# Antibody Fv variants against ribosomal protein bL21

## The target and its site

The target is bL21, a protein of the large subunit of the bacterial ribosome. The site consists of several β-strands and adjoining loops, where hydrophobic side chains lie among charged residues and accessible backbone groups.

Target sequence: MYAVIESGSKQYRVTEGDVIRVEKLPVEVGKKVELERVLMVADGDETKVGTPVLEGAQVSATVKEHGRGKKIIVYKHRKNYHKKQGHRQDYTSLQIDKISAG

Starting Fv: VH: QITLKESGPTLVKPTQTLTLTCTVSGFSLTSYHVNWIRQPPGKALEWLGVILKKGDTAYNAAFMSRLTITKDNSKNQVVLTMNNMDPVDTATYYCARTKGKGGKFYFDYWGQGTLVTVSS VL: DIQMTQSPSSLSASVGDRVTITCKASQDIKDELAWYQQKPGKAPKLLIYDASTRHTGVPDRFSGSGYGTDFTFTISSLQPEDIATYFCQQYFLLPSTFGQGTKLEIK

All structures and outcomes described here are computed, and none has been verified by experiment. Residues are numbered sequentially along each chain, not by an antibody convention.

In the starting model, heavy-chain CDR-H2 lies against the target stretch from Asp45 to Val49, while CDR-H3 reaches target Tyr2, Met40, Gly44 and Asp45. The light chain covers target Val4, Gln11 and Arg13. Each trial is compared with the parent sequence, meaning the best design up to that point.

## Heavy-chain CDR-H3 and CDR-H2

Trial 1 combines heavy-chain Gly102Glu with light-chain Lys30Val, and predicted affinity is much lower. In the parent sequence, this CDR-H3 glycine forms a backbone-to-backbone hydrogen bond with target Gly44, whereas the CDR-L1 lysine has no lasting contact. The variant cannot be placed reliably on the target. Glycine may allow a close approach or loop shape that glutamate does not, although the two mutations are not tested separately.

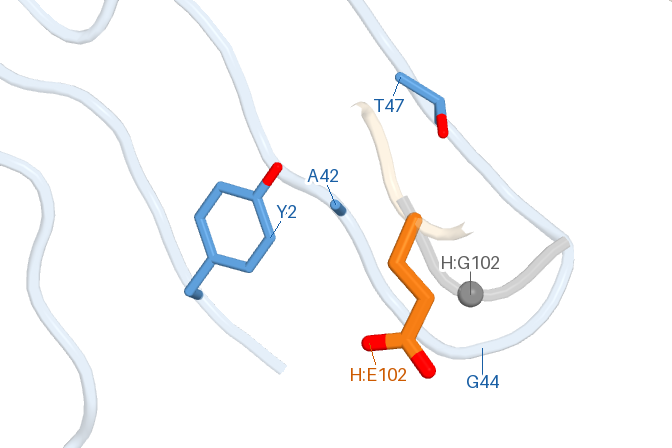
Heavy-chain Gly102Glu beside target Tyr2, Ala42, Gly44 and Thr47, with the old side chain in gray, the new one in orange and target residues in blue. Here and below, any dashes link polar atoms that lie close in one sampled model; only those that persist from model to model count as bonds in the text.

In trial 2, heavy-chain Lys54Arg and Gly100Arg are disfavored by the calculation. The CDR-H2 lysine forms a salt bridge with target Glu46, and the CDR-H3 glycine only grazes target Asp45. Arginine could in principle pair with either acid, yet no dependable binding geometry emerges. Complementary charge is apparently insufficient, perhaps because one of the loops cannot accommodate the added bulk.

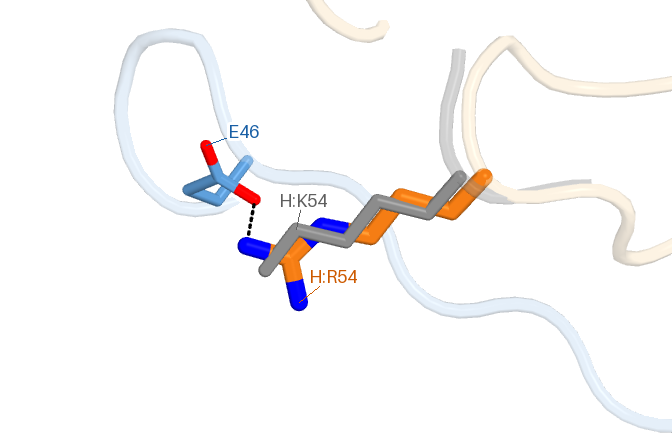
Heavy-chain Lys54Arg shown with target Glu46.

Trial 3 introduces heavy-chain Ala58Leu alone, with a strongly negative predicted effect. The alanine, in CDR-H2, rests its methyl group on target Val49. Leucine might be expected to enlarge this hydrophobic contact, but the position of the Fv instead becomes uncertain. A branched, wholly nonpolar side chain seems to fit these surroundings poorly.

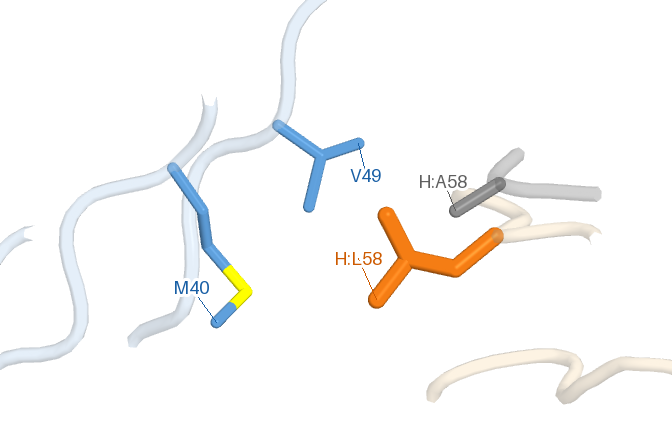
Heavy-chain Ala58Leu near target Met40 and Val49.

## The light chain around target Arg13

Light-chain Glu32Asp and Tyr91Lys, paired in trial 4, are predicted to be severely damaging. The CDR-L1 glutamate forms a salt bridge with target Arg13, which the CDR-L3 tyrosine only brushes. No reliable complex is obtained for the variant. Aspartate keeps the charge but has a shorter reach, and lysine brings a positive charge near the arginine, so either could disturb the pairing.

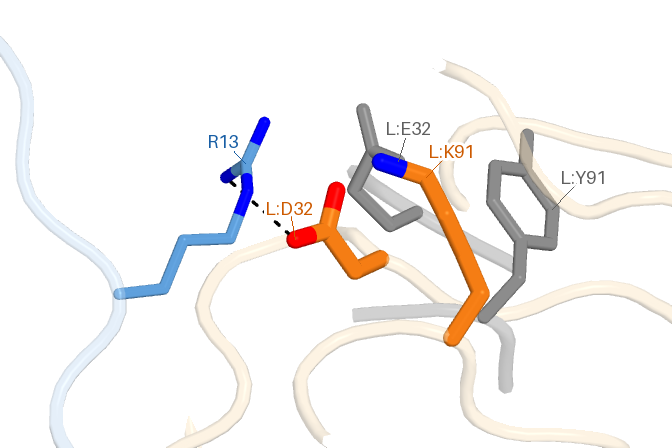
Light-chain Glu32Asp and Tyr91Lys around target Arg13.

Trial 5 tests light-chain Tyr91Asn with Leu93Phe, and the calculation strongly disfavors the pair. In CDR-L3, the leucine sits against target Val4 and Gln11, while the tyrosine has only marginal contact with target Arg13. The new contacts are too uncertain to describe. A rigid phenyl ring may not fit the leucine's space, or removing the tyrosine ring may unsettle the loop.

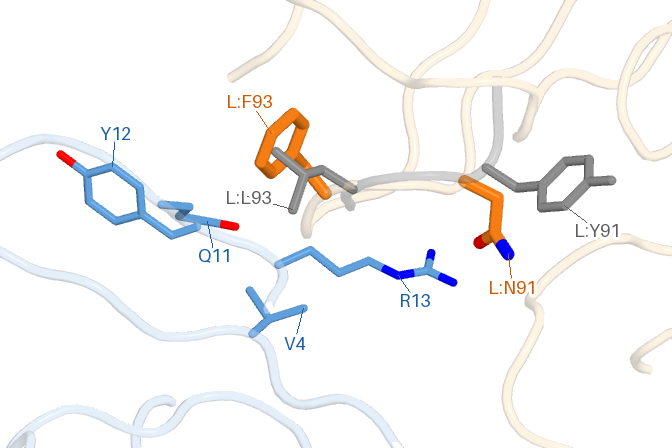
Light-chain Leu93Phe and Tyr91Asn with target Val4, Gln11, Tyr12 and Arg13.

## The surface around target Met40 and Val49

With heavy-chain Ala58Val in trial 6, predicted affinity is far lower. The alanine's contact with target Val49 gives way to a poorly defined complex. Valine is smaller than leucine but fares similarly, which suggests that even a modest addition of branched hydrophobic bulk is unsuitable here.

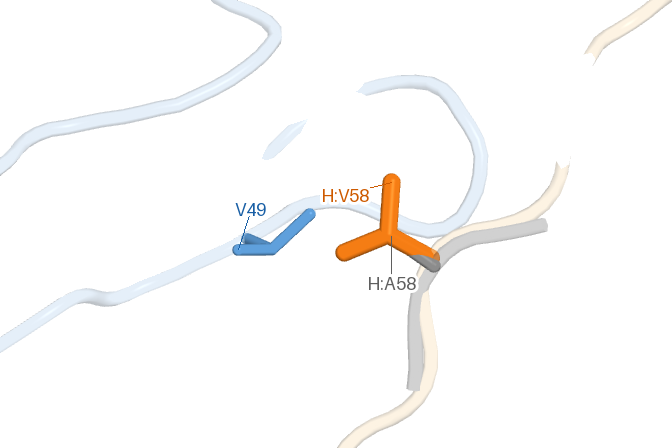
Heavy-chain Ala58Val next to target Val49.

Trial 7 makes light-chain Ala51Ser and Leu94Ile, and the predicted effect is negative. The CDR-L2 alanine has no consistent partner on the target, and the CDR-L3 leucine only skims target Gln11 and Met40. The variant lacks a trustworthy placement, and these sparse contacts do not explain why.

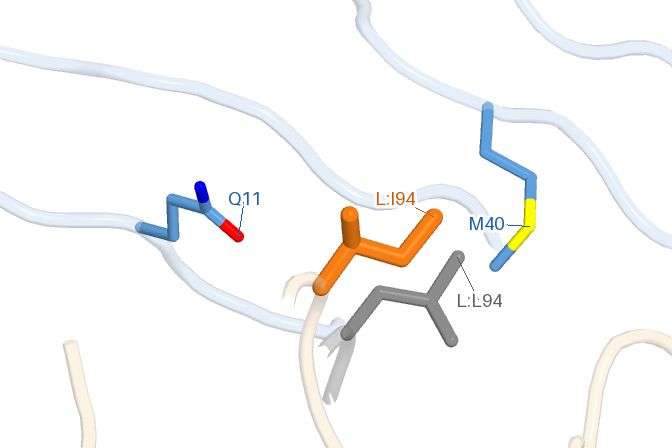
Light-chain Leu94Ile near target Gln11 and Met40.

Heavy-chain Leu52Val, the single mutation of trial 8, is disfavored by the calculation. This CDR-H2 leucine lies across target Thr47 and Val49. With valine the bound arrangement is uncertain, possibly because the shorter side chain covers less of that surface and nothing compensates. The starting design remains the parent sequence.

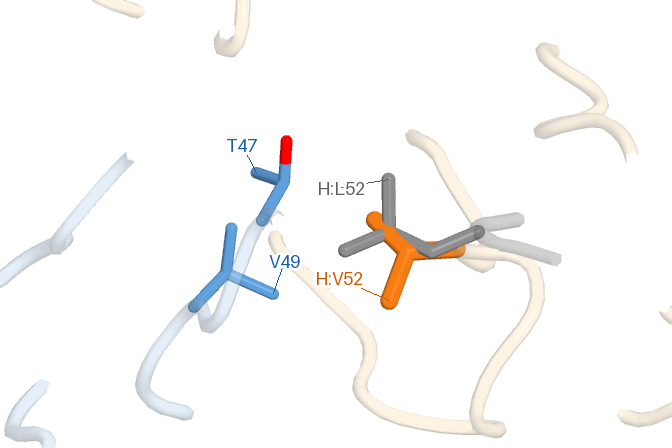
Heavy-chain Leu52Val beside target Thr47 and Val49.

## CDR-H2 and the target segment from Thr47 to Thr51

Trial 9 combines heavy-chain Thr57Lys and Ala58Gln, and predicted affinity is much higher. The original threonine makes only glancing contact with target Val49, Gly50 and Thr51, whereas the lysine hydrogen-bonds to Thr51 through its own backbone. The glutamine keeps the alanine's contact with target Val49 and adds hydrogen bonds to the backbone of target Leu39 and Gly50. Nearby, heavy-chain Asp56 gains a hydrogen bond to the backbone of target Val49.

Heavy-chain position 58 can therefore hold a larger residue, at least alongside the lysine. A plausible reading is that an amide satisfies backbone polar groups that leucine or valine would merely crowd, although the gain cannot be assigned to one mutation. Both enter the parent sequence.

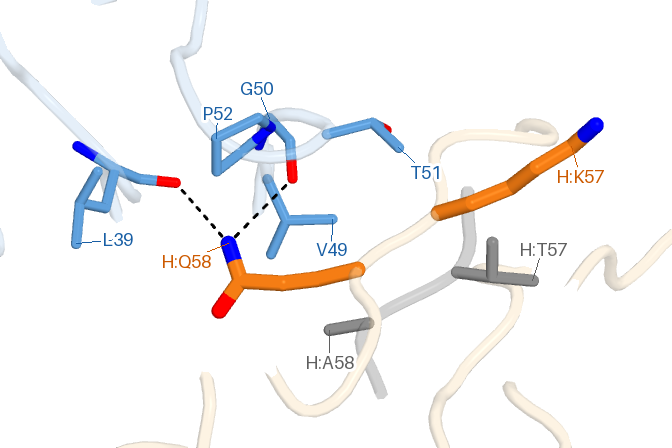
Heavy-chain Ala58Gln and Thr57Lys with target Leu39, Val49, Gly50, Thr51 and Pro52.

In trial 10, heavy-chain Lys57Val together with light-chain Glu32Thr is predicted to be damaging. Valine preserves the hydrogen bond to target Thr51, as is reasonable for a main-chain interaction. Threonine, however, loses the glutamate's salt bridge and scarcely reaches target Arg13. CDR-H3 contacts also shift: heavy-chain Gly103 exchanges a backbone hydrogen bond to target Thr47 for one to Tyr2, and heavy-chain Phe105 settles against target Thr47. The missing salt bridge is a likely cause, but a contribution from the valine is not excluded.

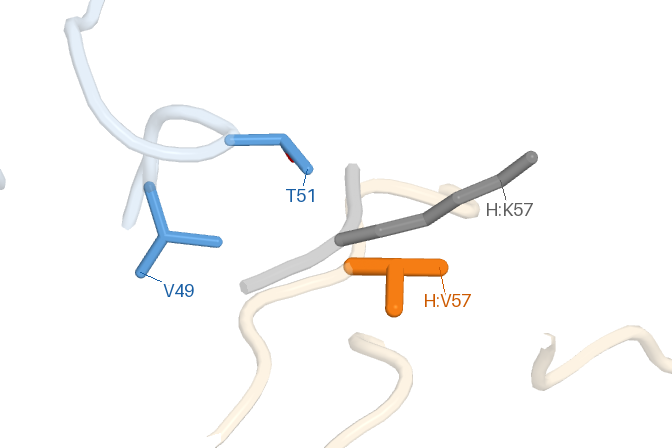
Heavy-chain Lys57Val near target Val49 and Thr51.

Trial 11 pairs heavy-chain Leu52Val with Asp56Gln and is favored by the calculation. In the parent sequence the leucine spans target Thr47, Lys48 and Val49, of which valine retains only Val49. The glutamine keeps both the aspartate's packing against target Val49 and its hydrogen bond to that residue's backbone, and also extends to target Lys48.

Because Leu52Val alone is disfavored in the starting design, its effect appears to depend on its neighbors. The longer glutamine may cover surface that valine vacates, or the hydrogen bonds gained in trial 9 may make leucine dispensable. Both mutations are carried forward.

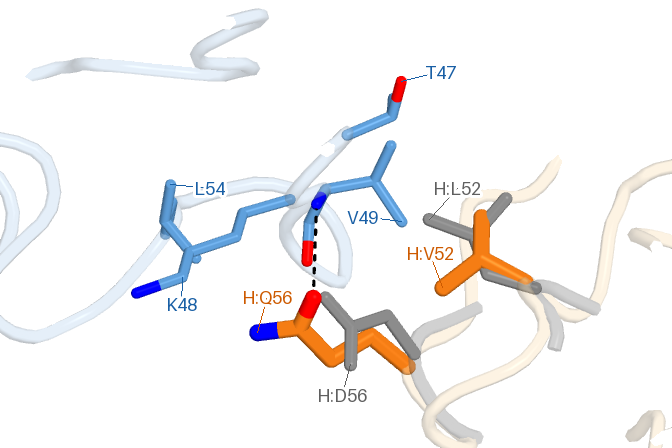
Heavy-chain Asp56Gln and Leu52Val with target Thr47, Lys48, Val49 and Leu54.

## CDR-L3 against target Arg13

Light-chain Phe92Trp, in trial 12, is predicted to be advantageous. Both aromatic residues lie against target Arg13 and hydrogen-bond to it through their backbone, so the kinds of contact are unchanged. The larger, more electron-rich indole may offer a better surface for the positively charged arginine. As the only mutation, tryptophan accounts for the improvement, and it joins the parent sequence.

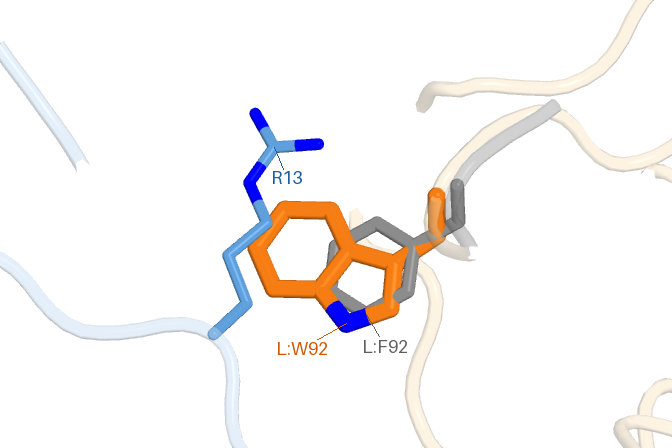
Light-chain Phe92Trp beside target Arg13.

## Heavy-chain loops along the target backbone

For heavy-chain Gln56Phe and Lys101Gly in trial 13, the predicted effect is strongly negative. Phenylalanine maintains contact with target Lys48 and Val49 and reaches Leu54, but forfeits the hydrogen bond to the Val49 backbone. In CDR-H3, glycine removes the lysine's salt bridge with target Asp45 and makes only faint contact with target Gly44. Backbone hydrogen bonds from heavy-chain Gly102 to target Tyr2 and from heavy-chain Gly103 to target Thr47 also disappear. The extra hydrophobic contact apparently cannot offset polar losses across both loops, although each mutation's share is unknown.

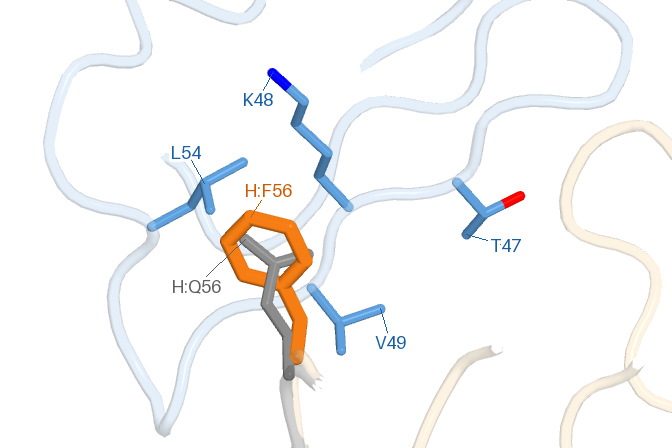
Heavy-chain Gln56Phe with target Thr47, Lys48, Val49 and Leu54.

Trial 14 introduces heavy-chain Lys57Met and Gln58Phe, giving much lower predicted affinity. In the parent sequence these positions hydrogen-bond to target Thr51 and to the backbone of target Leu39 and Gly50, while the variant has no well-defined binding mode. Methionine could in principle keep the lysine's main-chain bond, but phenylalanine cannot replace the glutamine's amide, making it the more likely source of the loss.

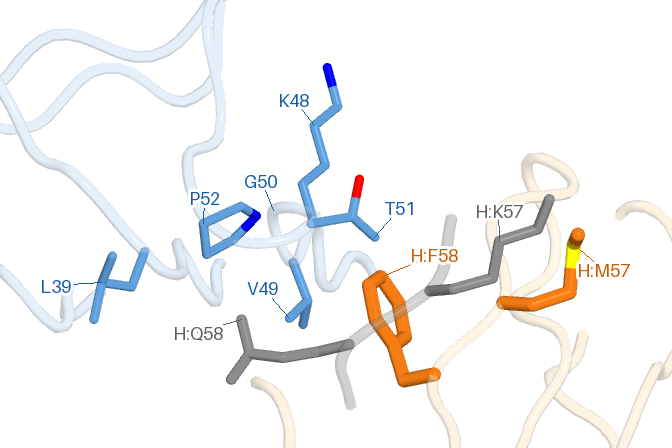
Heavy-chain Gln58Phe and Lys57Met with target Leu39 and the segment from Lys48 to Pro52.

Heavy-chain Val52Tyr and Gln58Ile, in trial 15, are strongly disfavored by the calculation. Both original residues touch target Val49, and the glutamine also bonds to the backbone of target Leu39 and Gly50. The variant's contacts cannot be assigned with confidence. Isoleucine has no polar side-chain group, in line with the other hydrophobic replacements at this position, and tyrosine may be too large for the valine's space. The parent sequence is retained.

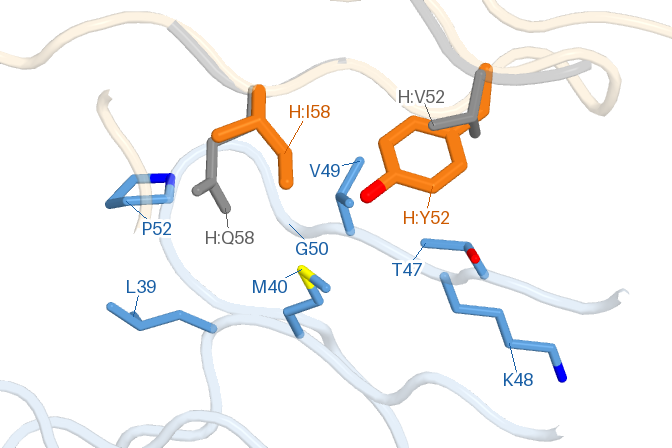
Heavy-chain Gln58Ile and Val52Tyr laid onto the pose of the parent sequence, with target Leu39, Met40, Thr47, Lys48, Val49, Gly50 and Pro52.

## The whole interface

The best design is the variant from trial 12, with predicted affinity far higher than that of the starting Fv and a confidently modelled interface. It carries heavy-chain Leu52Val, Asp56Gln, Thr57Lys and Ala58Gln, together with light-chain Phe92Trp.

Final Fv: VH: QITLKESGPTLVKPTQTLTLTCTVSGFSLTSYHVNWIRQPPGKALEWLGVIVKKGQKQYNAAFMSRLTITKDNSKNQVVLTMNNMDPVDTATYYCARTKGKGGKFYFDYWGQGTLVTVSS VL: DIQMTQSPSSLSASVGDRVTITCKASQDIKDELAWYQQKPGKAPKLLIYDASTRHTGVPDRFSGSGYGTDFTFTISSLQPEDIATYFCQQYWLLPSTFGQGTKLEIK

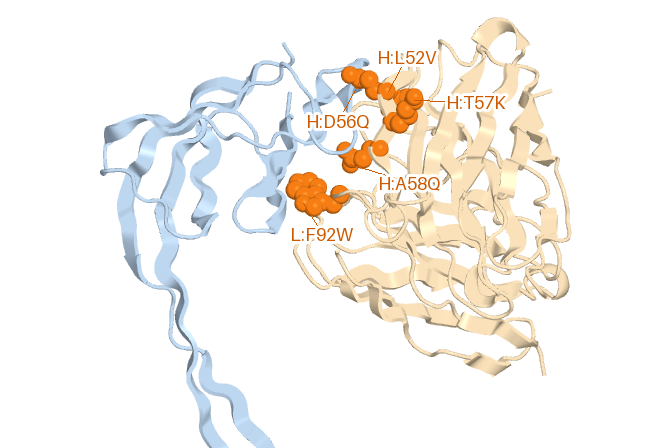
The whole final complex, with the target in pale blue, the Fv in pale orange and the side chains that differ from the start as orange spheres.

The predictions favor a CDR-H2 that surrounds target Val49 while hydrogen-bonding to the nearby backbone. Glutamines at heavy-chain positions 56 and 58 do both, position 57 contributes through its main chain, and valine suffices at position 52 in this setting. In CDR-H3, the favored design keeps heavy-chain Lys101 opposite target Asp45, glycines at 102 and 103 for close backbone contacts, and Phe105 against target Met40 and Thr47. On the light chain, the calculation prefers Glu32 and a large aromatic residue at position 92 to engage target Arg13, with light-chain Leu93 retained against target Val4 and Gln11.

The clearest thing to avoid is a hydrophobic side chain larger than alanine at heavy-chain position 58. Evidence from paired mutations also argues against bulky charged replacements for heavy-chain Gly100 or Gly102, against shortening light-chain Glu32, and against trading hydrogen bonds and salt bridges for additional nonpolar contact.